The target is a DUF6593 domain-containing protein from Jaapia argillacea MUCL 33604.

Target sequence: MPKLFVFSNASVLRTTLLDEQDHPIYKIHTPKKLLHSTTTITRYSRPSSQEAESERDEEEMARIHWRYIQHSRLVLEGKIFTMSNMLERTGFCGRDRKFTAPDGLEYKWVMRRHSMKLVLNDTSDTVVVKFHEGSPGFFSPKRRSYLEIFPNGQHMIDIIVSTFVYLEWKRRESRR

Starting minibinder: EEEYSLEFLLKELREMDEDEGYSDDFWEDMREYFREAIKGNDKITREEFIRILHRFLREYGLNN

Predicted complex (target, then binder):
């Protein structure tokens, strides 16, 4: 079954990702500054069903160090990645970004003006993640944005969320 | 919408990258590039600053 991660608001740098029961899964925080320097992605731990009374913990899952001259960096699982090396430009006009995941497989973020999806980077283009952009509700029903994570991506959610946050912000910056 | 002085934005940018050790000549080249791009205006929006910065970096041979 796909997992749905719902954004609590329209921001990608200052928001919370919620499950379908509105329980927080990740907190994405960026201090308000004229030029963004650091985004922190915090994972909430869930108690087991038998330990539901346990207090929830927060743990920094990833950190993005934004740079405007040098390459931005991602800290994930104690490793430091240079984003331009990790996410290689590919596809039509260099809009897509591919990476090799820890499972040894190559994935590709297919980026378009109004959509993003993650696919296996093979001839099948099997979908792994879809981003569903919401609407504010002015001319259509109000809808929240969410990530749809298919079973074939559920073993690597942290890297999916981390790369998504980086790339979606870059996409929004370029559309200005 | 909100505009800031060019000098303020360049100071903020340099402070972020101070650990990378770019020369004073690099920063002066950047300042001159911006001054020509904004044609004597004293203020610029954040969005325009970023757009001109990316253009400067491409011309300087740094592909960010």
């Amino acid at each position: 079954m796909p997992k749905l991660f719902v954004f609590s608001n329209a921001s990608v740098l200052r928001t919370t990702l919620l499950d379908e029961q509105d329980h927080p899964i990740y907190k994405i925080h960026t201090p308000k500054k004229l030029l963004h320097s650091t985004t922190t992605i915090t994972r909430y731990s869930r108690p087991s069903s038998q330990e539901a009374e346990s207090e929830r913990d927060e743990e920094e899952m990833a950190r993005i160090h934004w740079r405007y001259i040098q390459h931005s960096r991602l800290v994930l699982e104690g490793k430091i990645f240079t984003m331009s090396n990790m996410l290689e430009r590919t596809g039509f006009c260099g809009r897509d970004r591919k990476f090799t995941a820890p499972d040894g497989l190559e994935y590709k973020w297919v980026m378009r003006r109004h959509s993003m999806k993650l696919v296996l980077n093979d001839t099948s283009d099997t979908v792994v993640v879809k981003f569903h952009e919401g609407s504010p509700g002015f001319f259509s029903p109000k809808r929240r944005s969410y990530l749809e994570i298919f079973p074939n991506g559920q073993h690597m959610i942290d890297i999916i969320v981390s790369t998504f946050v980086y790339l979606e912000w870059k996409r929004r910056e370029s559309r200005r | 919408e909100e505009e800031y002085s060019l000098e303020f934005l360049l100071k903020e940018l340099r402070e972020m990258d101070e650990d990378e050790g770019y020369s004073d000549d690099f920063w002066e080249d950047m300042r001159e590039y911006f001054r020509e791009a904004i044609k004597g205006n004293d203020k610029i929006t954040r969005e325009e600053f970023i757009r001109i910065l990316h253009r400067f970096l491409r011309e300087y041979g740094l592909n960010n």

All structures and effects on binding here are computed rather than measured, based on how a structure prediction model judges the interface.

## Mutant 1

Tyr22→Ile/Glu47→Asp appears beneficial to predicted binding. The starting binder cannot be placed reliably on the target, so there are no old contacts to compare. Now Ile22, in a binder loop, rests against the target's Ile69 and Gln70, while Asp47 in helix 3 grazes the target's Arg176. Pairing two isoleucines makes chemical sense, though either substitution could be responsible. Both are carried forward.

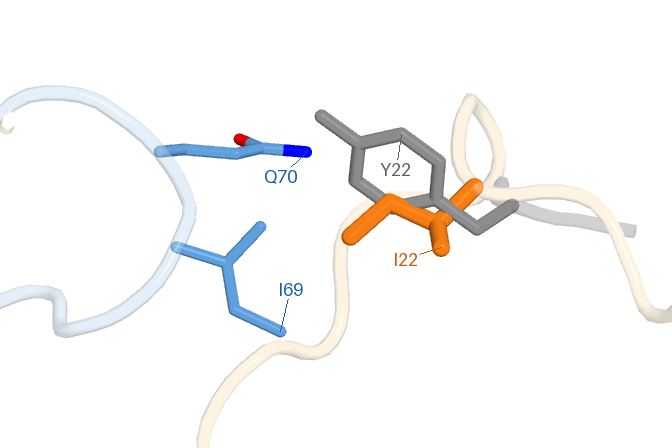
Tyr22→Ile beside the target's Ile69 and Gln70, with the old side chain gray, the new one orange and target residues blue. Throughout, dashed lines are the polar contacts of just the one model drawn; the text goes by what most predictions agree on, which may be fewer bonds.

## Mutant 2

If Leu9→Phe/Asp17→Glu/Glu20→Ala were made, binding would probably improve, according to the model. In helix 1, Asp17 only skims the target loop from Arg67 to Gln70. Glu17 lies against Arg67 and Ile69 and hydrogen-bonds to Gln70 and the backbone from Tyr68 to Gln70, presumably thanks to its extra methylene. Ala20 meets Gln70 where glutamate had no lasting partner, and Phe9 takes over leucine's contact with the target's Leu34. The binder's Met16 also engages Arg67. The substitutions share the credit and are all kept.

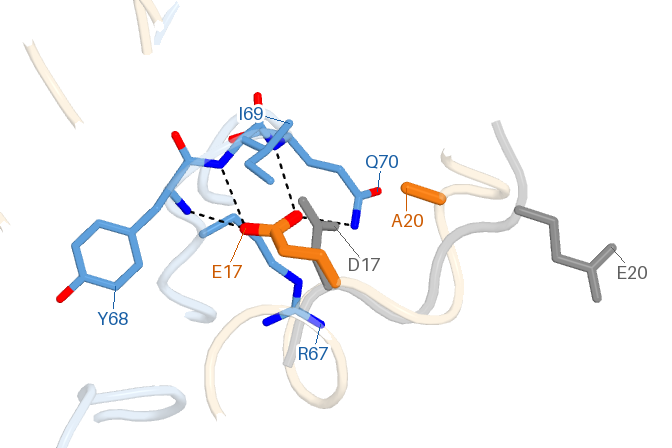
Asp17→Glu and Glu20→Ala with the target's Arg67, Tyr68, Ile69 and Gln70.

## Mutant 3

The Met16→Leu/Glu17→Tyr/Ile50→Met variant is predicted to bind far less avidly than the best design so far, and cannot be docked reliably. Met16 had bridged two target loops, touching Leu35 and Ser37 on one and Arg67 and Tyr68 on the other. Leucine has less reach, and tyrosine is a poor stand-in for the Glu17 carboxylate. Ile50 in helix 3 had also supported the target's Tyr68 and Glu173, so the blame cannot be apportioned. The mutant is discarded.

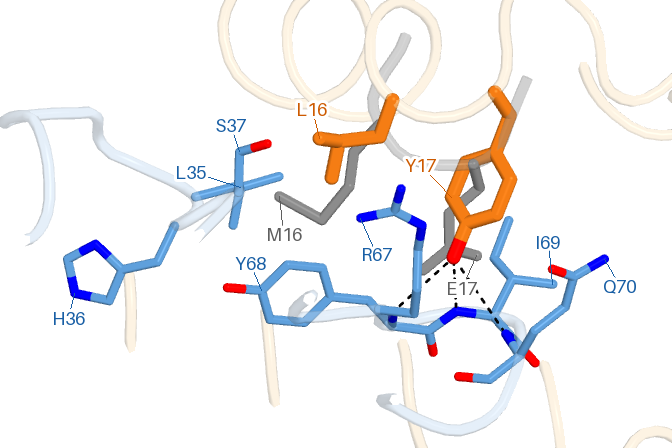
Met16→Leu and Glu17→Tyr near the target's Leu35 to Ser37 and Arg67 to Gln70.

## Mutant 4

Tyr4→Leu/Leu53→Arg/Leu57→Tyr appears highly detrimental to predicted binding. Leu4 still touches the target's Leu34. In helix 3, Leu53 had leaned on the target's Tyr68, with Leu57 at its fringe, and both replacements touch that residue and hydrogen-bond to its backbone. However, the binder's Met16 and Asn64 each lose an interaction with Arg67. Perhaps the larger, more polar side chains unsettle the fit against this loop. None is retained.

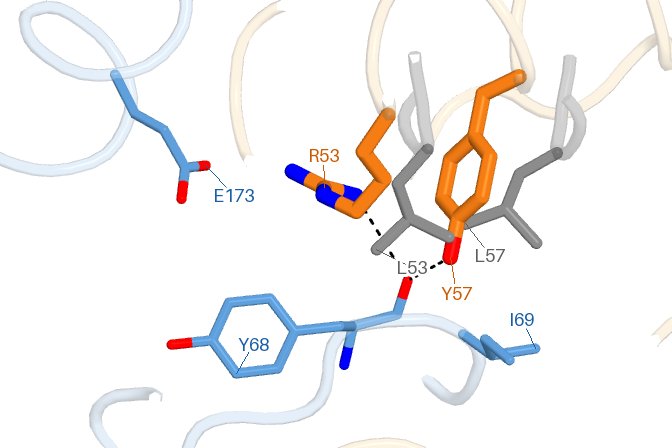
Leu53→Arg and Leu57→Tyr with the target's Tyr68, Ile69 and Glu173.

## Mutant 5

With Phe8→Asn/Leu53→Ala, predicted binding would probably be about the same. Asn8 in helix 1 retains only a trace of phenylalanine's contact with the target's Leu34, and Ala53 falls short of Tyr68. Meanwhile the binder's Phe9 picks up Leu35, and its Arg46 trades contact with Leu34 for a hydrogen bond to the Lys33 backbone. Neither original side chain seems essential, perhaps because neighbours compensate. The best design so far stands.

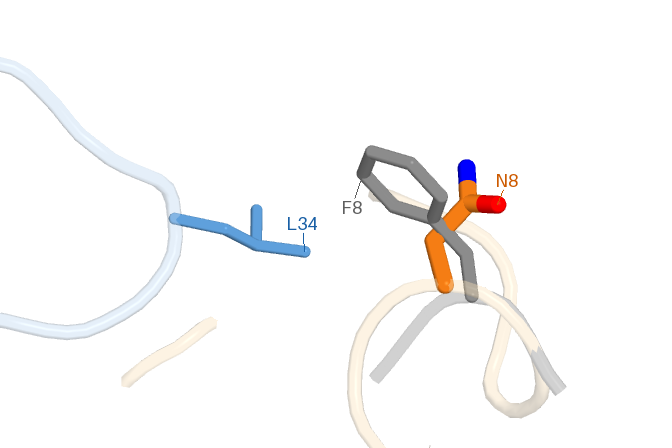
Phe8→Asn beside the target's Leu34.

## Mutant 6

The Ala20→Leu/Asp47→Gln/Leu57→Val variant is expected to bind less avidly than the best design so far. Asp47 forms a salt bridge with the target's Arg176; neutral glutamine gives this up, though it hydrogen-bonds to that residue's backbone. Leu20 loses alanine's contact with Gln70. Val57 settles against the target's Ile69, but the binder's Ile22 leaves it and Met16 lets go of Arg67. The lost charge pair is one plausible cause among several, and the mutant is dropped.

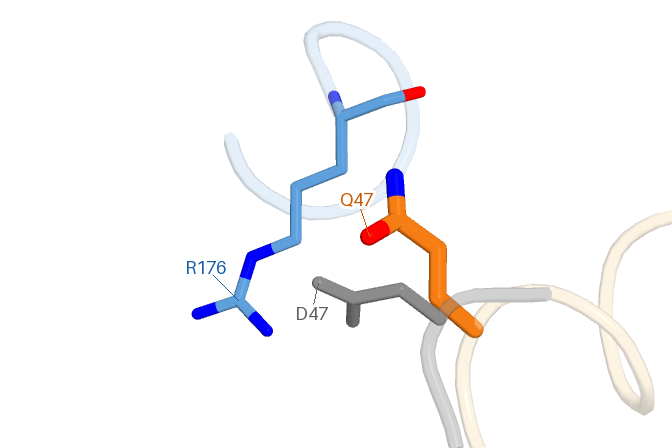
Asp47→Gln beside the target's Arg176.

## Mutant 7

Glu17→Ser/Arg51→Glu/Asn64→Val appears severely detrimental in the prediction, leaving no trustworthy binding mode. Glu17 and the C-terminal Asn64 had both hydrogen-bonded to backbone in the target's Arg67 to Gln70 loop. Serine is probably too short to do glutamate's job, and valine has no polar side chain. Arg51 only brushed the target's Arg176, so I suspect the other two substitutions, without being able to separate them. All are left behind.

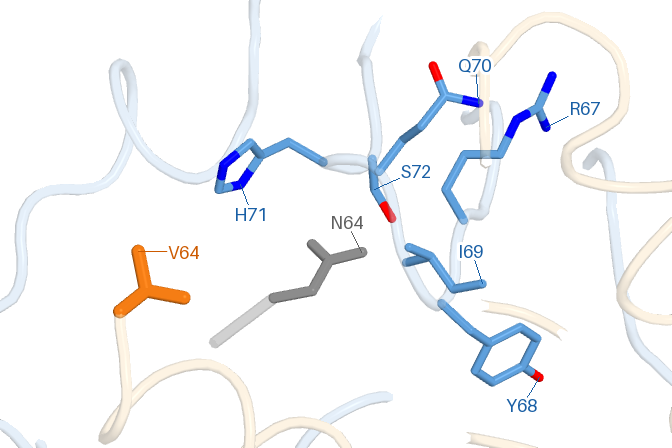
Asn64→Val, laid onto the earlier design's pose, with the target's Arg67 to Ser72.

## Mutant 8

If Phe8→Leu were made, computed binding would probably be improved. Both residues touch the target's Leu34, but with leucine the binder's Phe9 gains Leu35 and Glu12 gains Leu34. In exchange, its Phe26, Arg46 and Asn64 lose interactions with Ile69, Leu34 and Arg67, respectively. Leucine may let helix 1 seat more comfortably while keeping a hydrophobic contact that asparagine largely lost. Leu8 is carried forward.

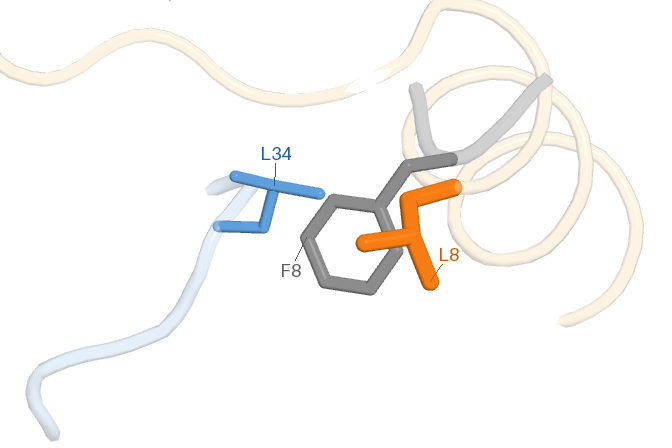
Phe8→Leu beside the target's Leu34.

## Mutant 9

The Leu13→Glu/Ala20→Ile/Ile50→Leu variant is predicted to bind much less avidly than the best design so far. Leu13 in helix 1 sits among the target's Leu35, Tyr68 and Ile69, whereas Glu13 holds only Ile69. Putting a carboxylate in this hydrophobic patch is likely costly, and the binder's Met16 and Glu17 both lose contact with Arg67. Ile20 still meets Gln70, while Leu50 keeps Tyr68 but loses Glu173, which may also matter. The mutant is set aside.

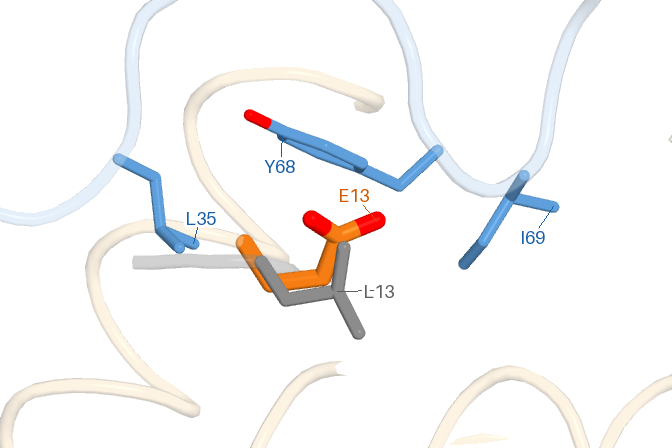
Leu13→Glu with the target's Leu35, Tyr68 and Ile69.

## Mutant 10

Leu13→Phe/Met16→Gln appears strongly detrimental to modelled binding. Phe13 preserves leucine's contacts with the target's Leu35, Tyr68 and Ile69. Gln16 stays by Ser37 and Arg67 and adds a hydrogen bond to the Trp66 backbone, but abandons Leu35 and Tyr68. The binder's Glu17 also loses Gln70. The contacts point toward position 16, although this pair alone cannot establish that. The best design so far is unchanged.

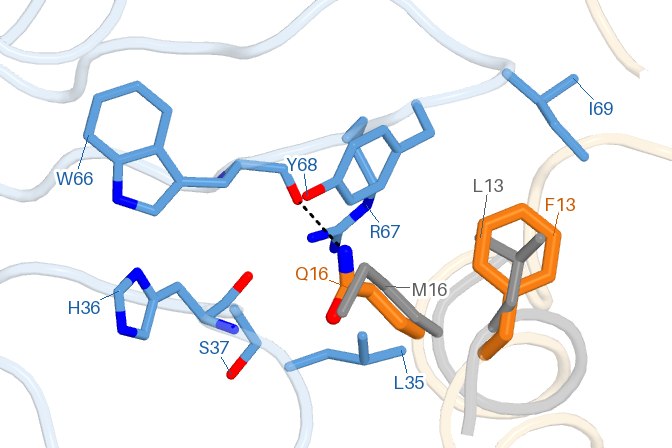
Leu13→Phe and Met16→Gln with the target's Leu35 to Ser37 and Trp66 to Ile69.

## Mutant 11

Were Phe9→Arg/Asp47→Glu/Leu62→Glu made, predicted binding would probably be badly compromised. Phe9 covers the target's Leu34 and Leu35, while arginine offers only a hydrogen bond to the Leu34 backbone. Glu47 keeps the negative charge yet loses Arg176, suggesting that this salt bridge depends on side-chain length too. Neither residue at position 62 holds the target. The binder's Glu12 gains hydrogen bonds to the Leu34 and Leu35 backbone, apparently too little compensation, and the mutant is dropped.

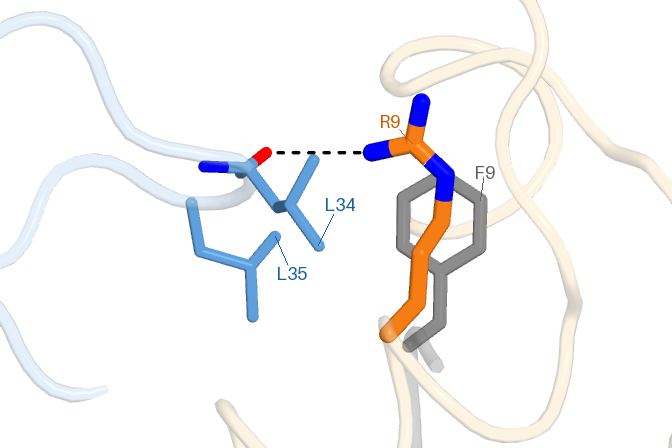
Phe9→Arg with the target's Leu34 and Leu35.

## Mutant 12

The Leu13→Phe/His54→Arg/Leu62→Ile variant is expected to bind more avidly than the best design so far. Phe13 again occupies the patch formed by the target's Leu35, Tyr68 and Ile69. His54 in helix 3 scarcely reached the target's Glu173, but arginine forms a salt bridge with it and lies against Tyr68, despite the like charge of the target's Lys170 nearby. Ile62 brings a binder loop onto Ile69, and Glu12 hydrogen-bonds to the backbone of Leu34 and Leu35. No substitution can claim the gain alone, but Phe13 is evidently tolerated. All three are kept.

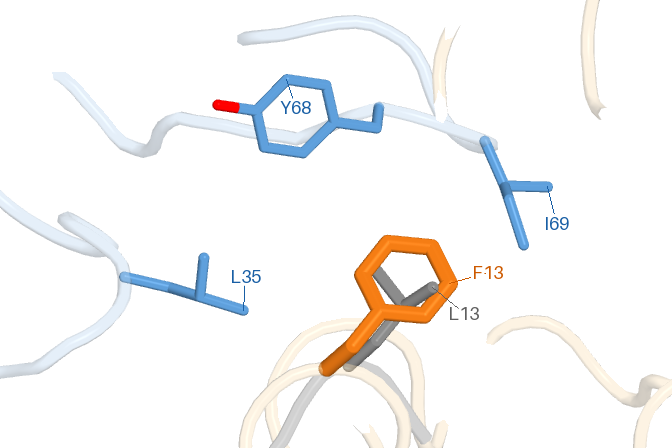
Leu13→Phe with the target's Leu35, Tyr68 and Ile69.

## Mutant 13

Met16→Gln/Asp19→Glu/Lys39→Gly appears very detrimental to predicted binding. Gln16 again exchanges the target's Leu35 and Tyr68 for a hydrogen bond to the Trp66 backbone. In the loop after helix 1, Asp19 hydrogen-bonds to the target's Gln70, which the longer glutamate only grazes. Position 39 stays off the interface, and the binder's Glu12 loses its bonds to the Leu34 and Leu35 backbone. Nothing is carried forward.

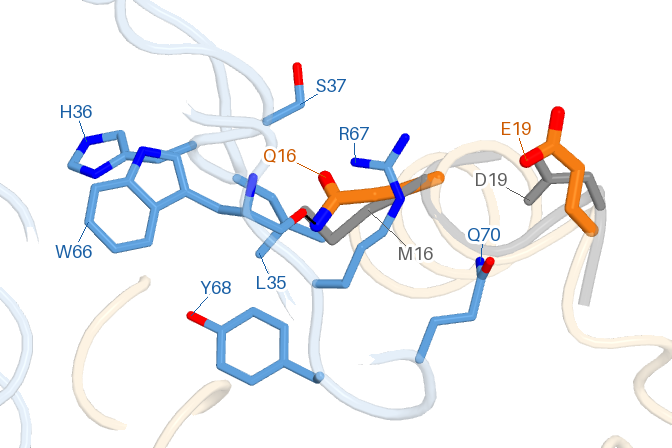
Met16→Gln and Asp19→Glu with the target's Leu35 to Ser37, Trp66 to Tyr68, and Gln70.

## Mutant 14

If only Met16→Gln/Asp19→Glu were made, computed binding would probably be severely compromised. The glycine at position 39 is therefore not needed for the decline. Gln16 still misses the target's Leu35 and Tyr68, and Glu19 fails to hydrogen-bond to Gln70. The binder's Leu8 also slips off Leu34, and its Arg46 loses a salt bridge with Glu173. This pair is discarded.

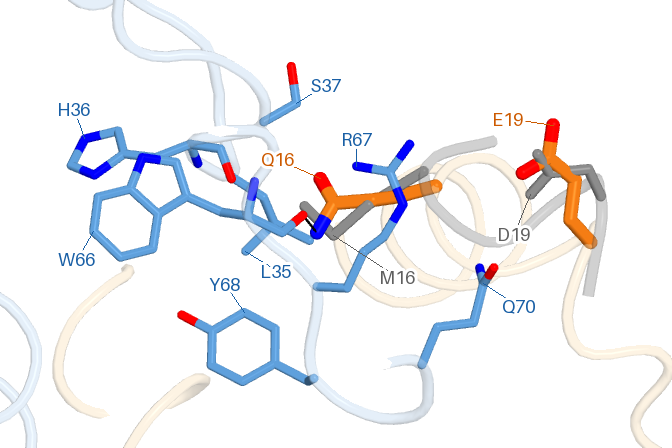
Met16→Gln and Asp19→Glu near the target's Leu35, Ser37, Arg67, Tyr68 and Gln70.

## Mutant 15

The Met16→Gln variant is predicted to bind far less avidly than the best design so far. This isolates position 16. Glutamine touches the target's Ser37 and keeps the main-chain hydrogen bond to Arg67, even adding one to the Trp66 backbone, but no longer nestles against Leu35, Arg67 or Tyr68. Since the two side chains are similar in length, I infer that methionine's hydrophobicity is what matters. The substitution suffices for a large predicted loss, leaving the effect of Asp19→Glu unresolved. Met16 stays.

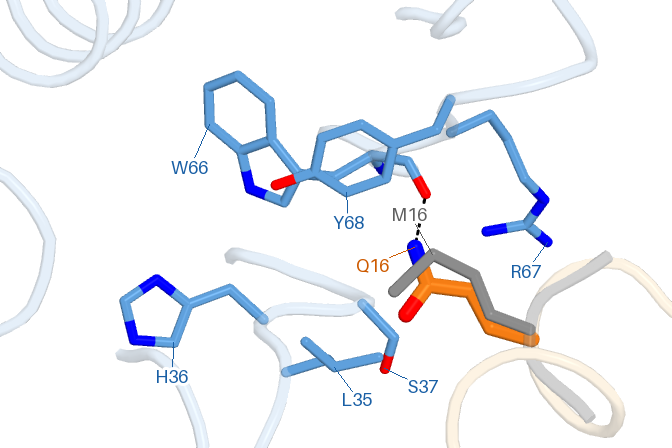
Met16→Gln with the target's Leu35 to Ser37 and Trp66 to Tyr68.

## Mutant 16

Arg51→Lys appears inconsequential for predicted binding. Neither side chain makes lasting contact with the target from this spot on helix 3, and the charge is conserved, so little change is unsurprising. Arg51 is retained.

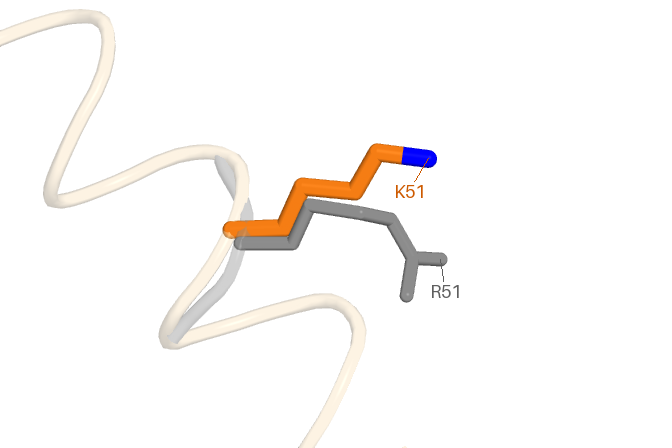
Arg51→Lys, with no target residue close enough to be drawn.

## What the predictions favor

The best design overall is mutant 12, carrying Phe8→Leu/Leu9→Phe/Leu13→Phe/Asp17→Glu/Glu20→Ala/Tyr22→Ile/Glu47→Asp/His54→Arg/Leu62→Ile. Its interface is modelled confidently, and it is predicted to bind far better than the starting design.

Final sequence: EEEYSLELFLKEFREMEEDAGISDDFWEDMREYFREAIKGNDKITRDEFIRILRRFLREYGINN

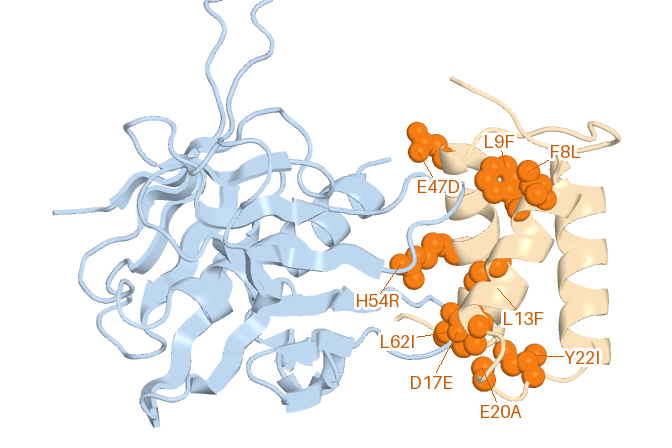
The final complex, with the target pale blue, the binder pale orange and side chains that differ from the start as orange spheres.

The predictions favor hydrophobic cover over the target's Leu34, Leu35, Tyr68 and Ile69. Helix 1 of the binder supplies Leu8, Phe9, a leucine or phenylalanine at 13, and Met16, which spans both target loops. The binder's Ile22, Ile50, Leu57 and Ile62 extend that cover over Tyr68 and Ile69. The single substitutions give the firmest evidence: methionine over glutamine at 16, and leucine over phenylalanine at 8.

Around this patch, the favored designs offer well-placed polar groups. The binder's Glu17 and Asn64 hydrogen-bond to the loop around the target's Gln70, with Asp19 and a small Ala20 alongside, while Glu12 binds the Leu34 and Leu35 backbone. On helix 3, Asp47 pairs with the target's Arg176, and Arg46 and Arg54 with its Glu173.

The predictions argue against glutamine at binder position 16 and, less certainly because the substitutions came in groups, against charges at 9 or 13, large polar residues at 53 and 57 together, and replacing Glu17 or Asp47. Above all, they discourage trading hydrophobic contact at the centre of this site for an extra hydrogen bond.